Recognition of a Bacillus cereus S1 domain by a minibinder

The target is the S1 motif domain of polyribonucleotide nucleotidyltransferase, an RNA-degrading enzyme, from Bacillus cereus.

Target sequence: GEIYEGKVKRVEKFGAFVELFSGKDGLVHISELALERVGKVEDVVKIGDVITVKVIEIDKQGRVNLSRK

The 89-residue starting minibinder: SRRMKIINLARELLRKIEKAEENREVLDEVLNVYKEIMKEVKEAGYEEFDYDIDEDELYEVAKSSDEDYNDVLLFLKIYAKKMLKKLLQ

Structure prediction before any mutation:
Amino acid sequence: GEIYEGKVKRVEKFGAFVELFSGKDGLVHISELALERVGKVEDVVKIGDVITVKVIEIDKQGRVNLSRK
Amino acid sequence: SRRMKIINLARELLRKIEKAEENREVLDEVLNVYKEIMKEVKEAGYEEFDYDIDEDELYEVAKSSDEDYNDVLLFLKIYAKKMLKKLLQ
């Protein structure tokens, strides 16, 4: 549940990949980008954006599930 | 019912994702289940789960690198879990 600032390093149709200042990378799933429905990820974030995210969980491969809600 | 069909498909998706994490040959099976879910979601009008991302697009991303493969699996895992949470309320 910690809150971090991170830089968007890659944008895909299914979400945004964010490099956290702690050196970890995570995915903000398209459903976690806003409270309202997001149709296209690129409409709300772009590469280089610094956004505030919360860690929801870490999977067994070490990938971090992030939320911008 | 269509709701129960989608629930069963989402559970199957999670099971196949677990296998695909250890065996890349399972990726096609994962994506076929996802394709079926998308068909049912569109027919049911569950707009909340219709992101207009088809299985071919996910396949192309997944084959790009080991990191992208795991990222596609993570997307699908989150998708299925959110779907189950909503539909089992």
């Amino acid at each position: 549940g910690e809150i971090y600032e991170g830089k968007v390093k890659r944008v895909e149709k299914f979400g945004a990949f964010v490099e956290l200042f702690s050196g970890k990378d995570g995915l903000v799933h398209i459903s976690e980008l806003a409270l309202e429905r997001v149709g296209k990820v690129e409409d709300v974030v772009k590469i280089g954006d610094v956004i505030t995210v919360k860690v929801i969980e870490i999977d067994k491969q070490g990938r971090v599930n992030l939320s911008r809600k | 019912s269509r709701r129960m069909k989608i629930i069963n498909l989402a559970r199957e998706l999670l099971r196949k994702i677990e296998k695909a994490e250890e065996n890349r040959e399972v990726l096609d099976e994962v994506l076929n289940v996802y394709k079926e879910i998308m068909k049912e979601v569109k027919e049911a009008g569950y707009e909340e789960f219709d992101y207009d991302i088809d299985e071919d697009e996910l396949y192309e991303v997944a084959k790009s690198s080991d990191e992208d493969y795991n990222d596609v699996l993570l997307f699908l895992k989150i998708y299925a879990k959110k779907m189950l949470k909503k539909l089992l309320q």

The site spans strands and loops. The target's strands present F17, L27, H29 and N65 among charged residues such as R10, D59 and R63, while its loops supply K13, F14, E32 and R37. All structures and binding outcomes here are computed, and none is measured. Each mutant is made from the best design so far, called the baseline, and compared with it.

The first mutant combines Y51→M and I78→S, and its predicted result is a loss in affinity. A binder loop gives up an aromatic ring, and helix 4 trades a branched hydrocarbon for a small hydroxyl side chain. Neither this mutant nor the starting design can be placed reliably on the target, so contacts cannot explain the loss. The starting design remains the baseline.

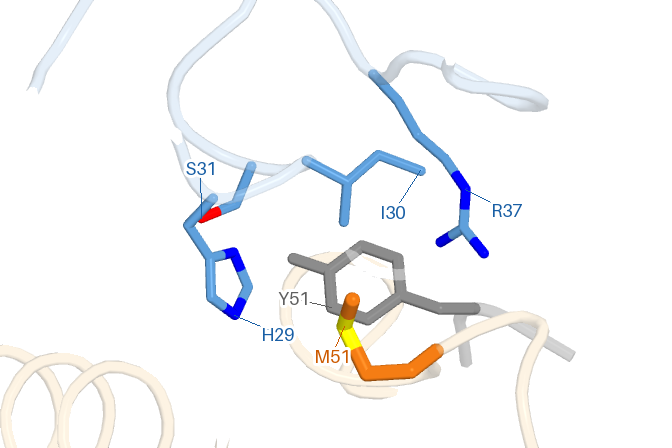
Y51→M near target H29, I30, S31 and R37, with the old side chain in gray, the new one in orange and target residues in blue. In every panel, a dashed line is a polar contact in that particular model; a bond that most other predictions lack is treated as absent in the text.

L74→F, in helix 4, makes predicted binding much stronger. The binder now takes a definite position, with its new ring resting against target L27, R63, V64 and N65. A broad, flat side chain probably covers this stretch of strand surface better than leucine can. The substitution is carried forward.

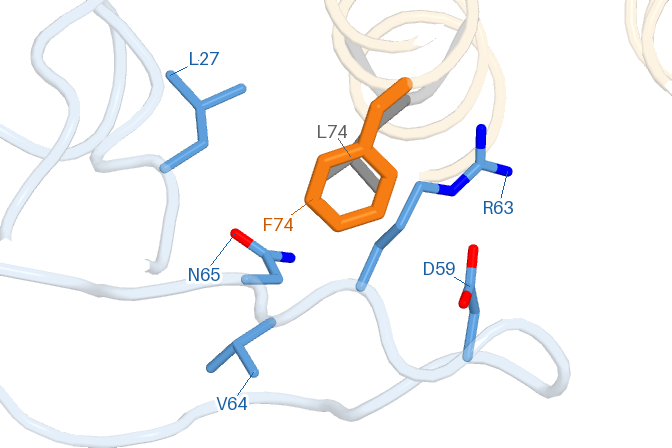
L74→F with target L27, D59, R63, V64 and N65.

For E57→R, in the binder's helix 3, modelled binding deteriorates sharply. The glutamate lies against target K13 and forms a salt bridge with it, whereas the arginine mutant has no dependable binding geometry. Placing a positive charge beside the lysine plausibly turns attraction into repulsion. The baseline keeps its glutamate.

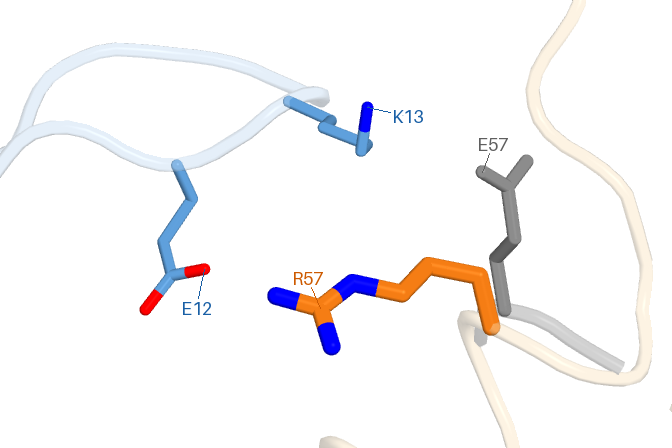
Binder E57→R with target E12 and K13.

Under F75→L, in helix 4, interaction with the target is expected to be strongly disfavoured. Phenylalanine touches target F14 and H29; leucine keeps F14 but exchanges H29 for F17 and L27. New contacts elsewhere, including a salt bridge from binder E67 to target K9, do not compensate. This suggests that a ring against H29 matters, and the mutant is set aside.

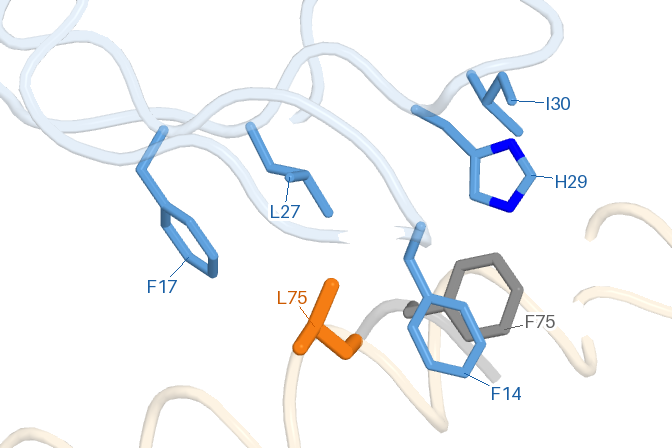
F75→L with target F14, F17, L27, H29 and I30.

Compared with the baseline, R2→N leaves predicted affinity about where it was. Neither arginine nor asparagine makes a lasting target contact from this position in helix 1, which is probably why removing the charge matters so little. The substitution is not kept.

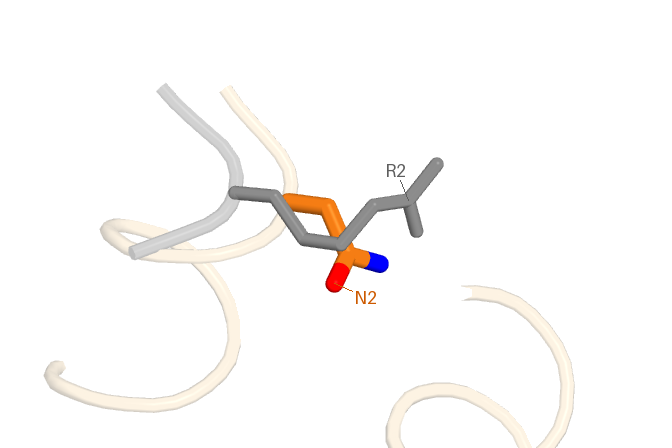
R2→N, with no target residue near enough to be drawn.

The D68→Y mutant, altered in helix 4, shows a computed gain in affinity. Aspartate sits near the like charge of target E12, while tyrosine lies against target R10. Binder L58 and V61 also gain contact with target F14 as binder D71 loses it, and binder K82 settles against target E32. Relief of repulsion and better packing are both possible causes, which this mutant cannot separate. It becomes the baseline.

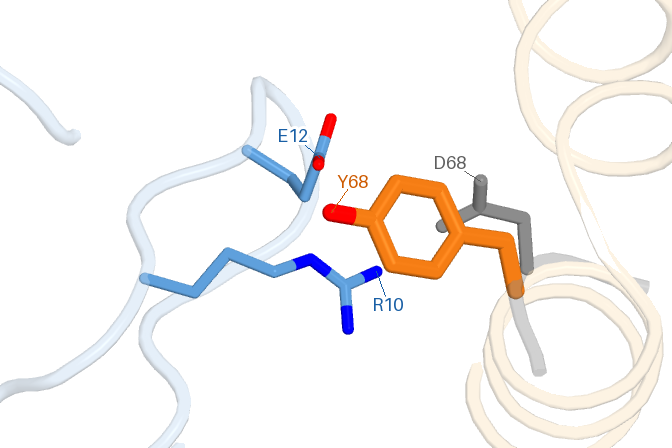
D68→Y with target R10 and E12.

V72→Y, also in helix 4, makes modelled binding much weaker. Valine nestles against target F14, but tyrosine finds no stable partner. Binder V61 also leaves target F14, and binder K82 loses its hydrogen bond to target S31. The space seems to suit a compact side chain, and valine stays.

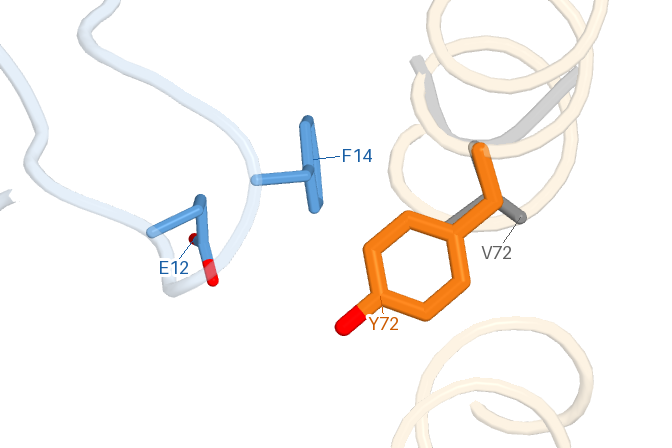
V72→Y with target E12 and F14.

With E57→D in helix 3 and F75→H in helix 4, predicted binding improves greatly. The shorter acid preserves both the packing and the salt bridge with target K13. Histidine keeps the ring contacts with target F14 and H29 and adds a hydrogen bond to H29. Elsewhere, binder V61 shifts from target F14 to E12, and binder Y51 leaves target H29. The new hydrogen bond is an attractive explanation, but neither substitution is tested alone. Both are carried forward.

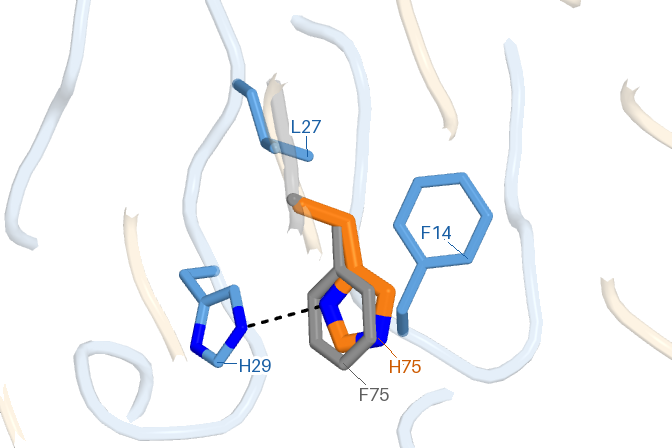
F75→H with target F14, L27 and H29.

Under N70→Y and H75→N, both in helix 4, the interaction is predicted to be disfavoured. Tyrosine leans on target R63, replacing a backbone hydrogen bond to that residue. Asparagine at 75 still touches target F14 and hydrogen-bonds to H29, but no longer packs against H29. Either loss could be responsible, and the baseline is unchanged.

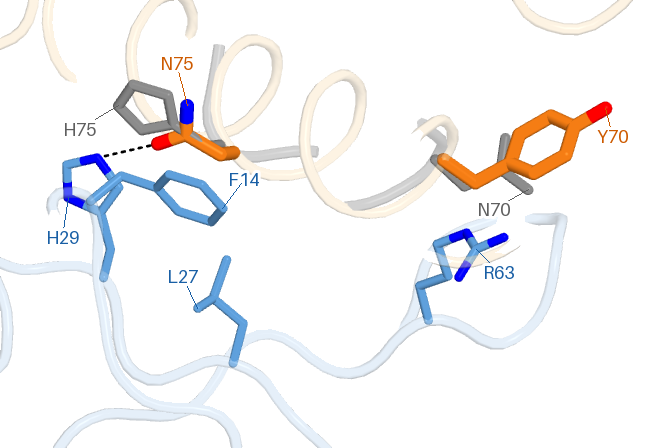
H75→N and N70→Y with target F14, L27, H29 and R63.

Relative to the baseline, the loop substitution E47→W keeps computed affinity roughly level. The backbone hydrogen bond to target R37 survives, and tryptophan adds packing against the same arginine. An extra contact from this loop apparently brings little net benefit, and the substitution is dropped.

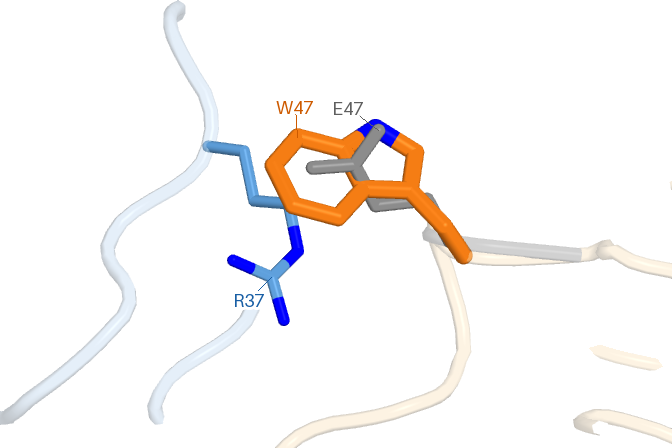
E47→W with target R37.

For the I78→K mutant, in helix 4, the prediction is a large loss in affinity. Both side chains lie against target H29 and N65, so the local partners alone do not explain it. Partly burying a charge may be costly, and a salt bridge between binder E21 and target R63 also disappears. Isoleucine is retained.

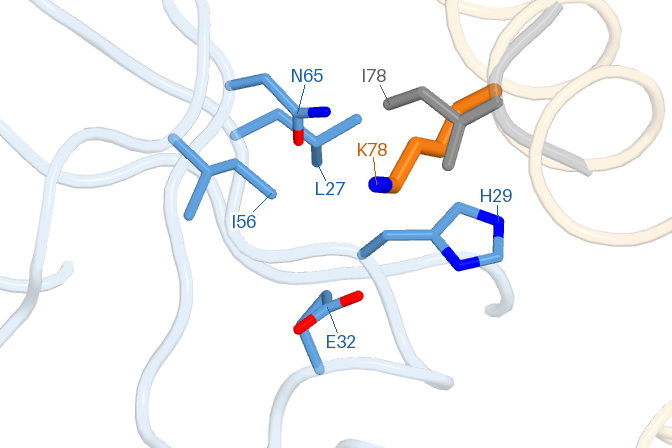
I78→K with target L27, H29, E32, I56 and N65.

F74→D and K81→L, together in helix 4, make expected binding far weaker. Aspartate gives up the ring's packing on target L27, R63, V64 and N65 and brings a negative charge near target D59. Leucine cannot form the lysine's salt bridge to target E57. Binder D71 gains a salt bridge to target R63, but binder E21 and N70 lose their links to it. Both substitutions plausibly contribute, and neither is kept.

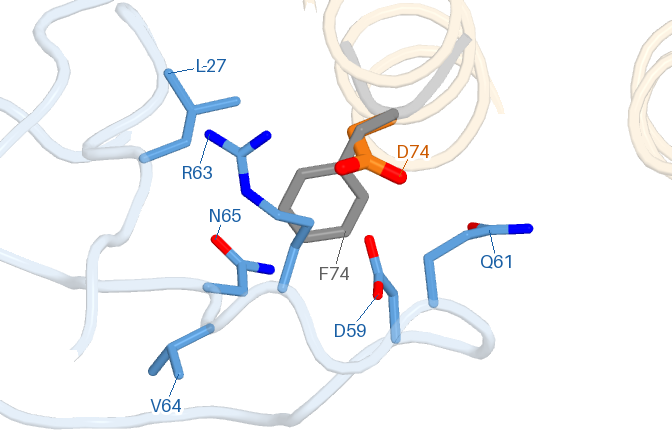
F74→D with target L27, D59, Q61, R63, V64 and N65.

With N70→D and F74→L, in the same helix, computed binding deteriorates steeply. Position 70 keeps its backbone hydrogen bond to target R63. Leucine reaches target L27 and R63 but misses V64 and N65, which phenylalanine covers. The smaller footprint is the likelier cause, given the earlier effect of L74→F alone, although the added charge may share in it. The baseline stands.

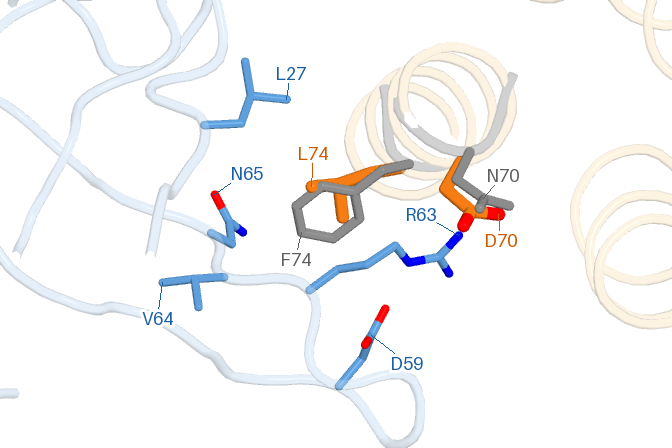
F74→L and N70→D with target L27, D59, R63, V64 and N65.

Under Y68→E, the modelled interaction is essentially unaffected. Contact with target R10 is lost, and an acid again sits near target E12. Thus neither removal of charge nor aromatic packing is enough to account for the earlier gain from D68→Y. Aspartate may simply suit this position poorly, being short and a weak helix former. Tyrosine stays.

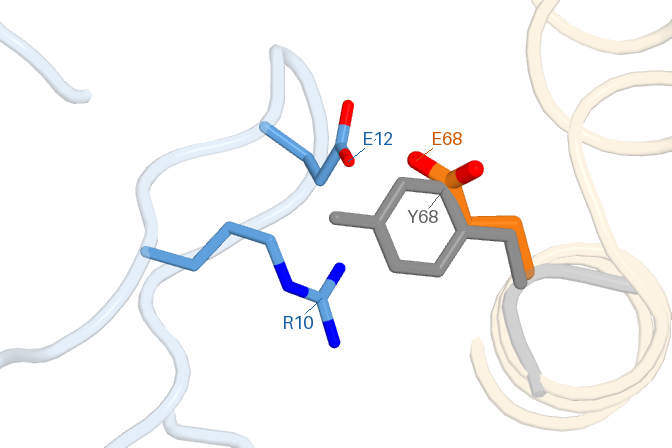
Y68→E with target R10 and E12.

Set against the baseline, H75→D greatly lowers predicted affinity. Aspartate retains the contact with target F14 and the hydrogen bond to target H29, but loses the packing against H29, as leucine and asparagine do. A hydrogen bond without the ring appears insufficient, and stripping water from a carboxylate may add a penalty. Histidine is retained.

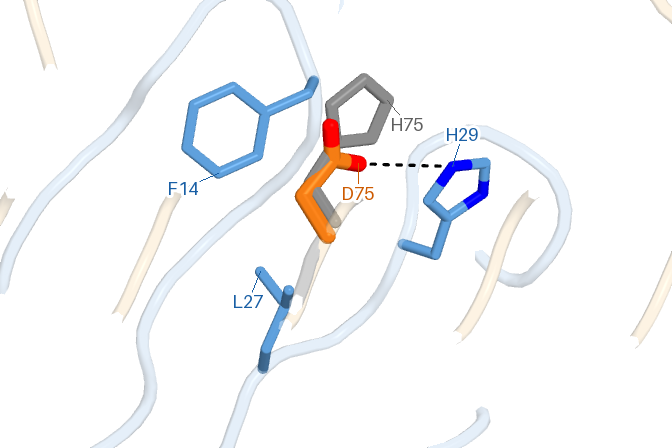
H75→D with target F14, L27 and H29.

The D71→V mutant, in helix 4, shows a large computed loss in affinity. Aspartate forms a salt bridge with target R10 while touching F17. Valine touches target F14 and F17, and binder V61 regains contact with F14, but the salt bridge is gone. The added hydrophobic contact apparently cannot replace the charge pair, and the mutant is set aside.

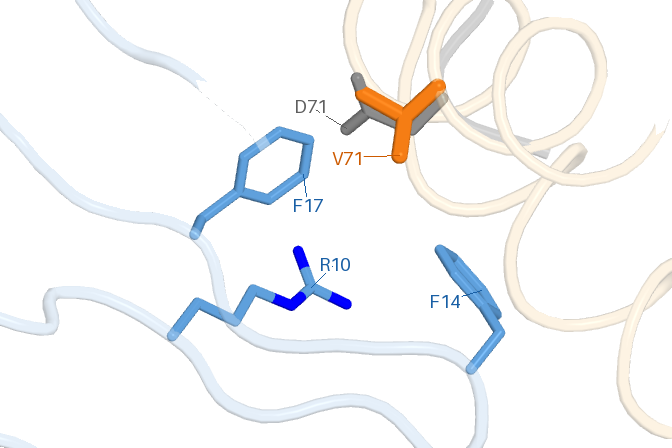
D71→V with target R10, F14 and F17.

The best design overall carries E57→D, D68→Y, L74→F and F75→H. It is predicted to bind far better than the starting design, through a confidently modelled interface.

Final sequence: SRRMKIINLARELLRKIEKAEENREVLDEVLNVYKEIMKEVKEAGYEEFDYDIDEDDLYEVAKSSDEYYNDVLFHLKIYAKKMLKKLLQ

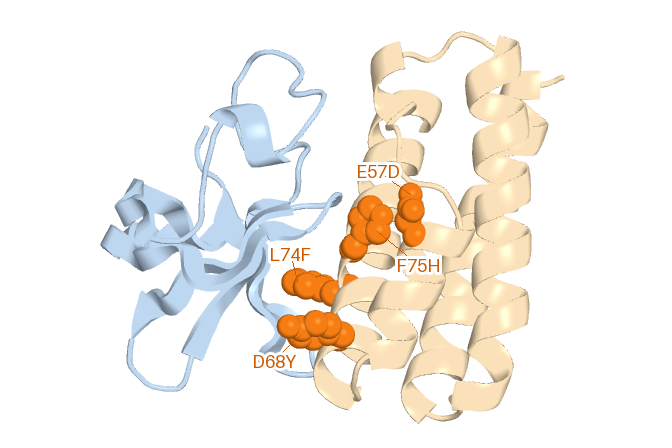
The whole final complex, with the target in pale blue, the binder in pale orange and the side chains that differ from the start as orange spheres.

The predictions favour an interface carried by the binder's helix 4. At its centre they favour phenylalanine at 74, spread over target L27, R63, V64 and N65, and a ring at 75 that meets target F14 and H29. Histidine fills that role in the best design and adds a hydrogen bond. Beside these, aliphatic side chains are preferred, with a compact valine at 72 against target F14 and isoleucine at 78 against target H29 and N65.

Around this centre, the predictions favour complementary charge, with an acid at binder 71 for target R10 and another at binder 57 for target K13. Binder K77, K81 and K82 pair with target D59, E57 and E32 respectively, although their separate contributions are untested. Binder position 68 does about equally well with tyrosine or glutamate, and positions 2 and 47 tolerate the substitutions tried. The binder changes to avoid are loss of the ring at 74 or 75, a bulky residue at 72, a positive charge at 57 or 78, and exchange of the salt bridge at 71 for hydrophobic contact.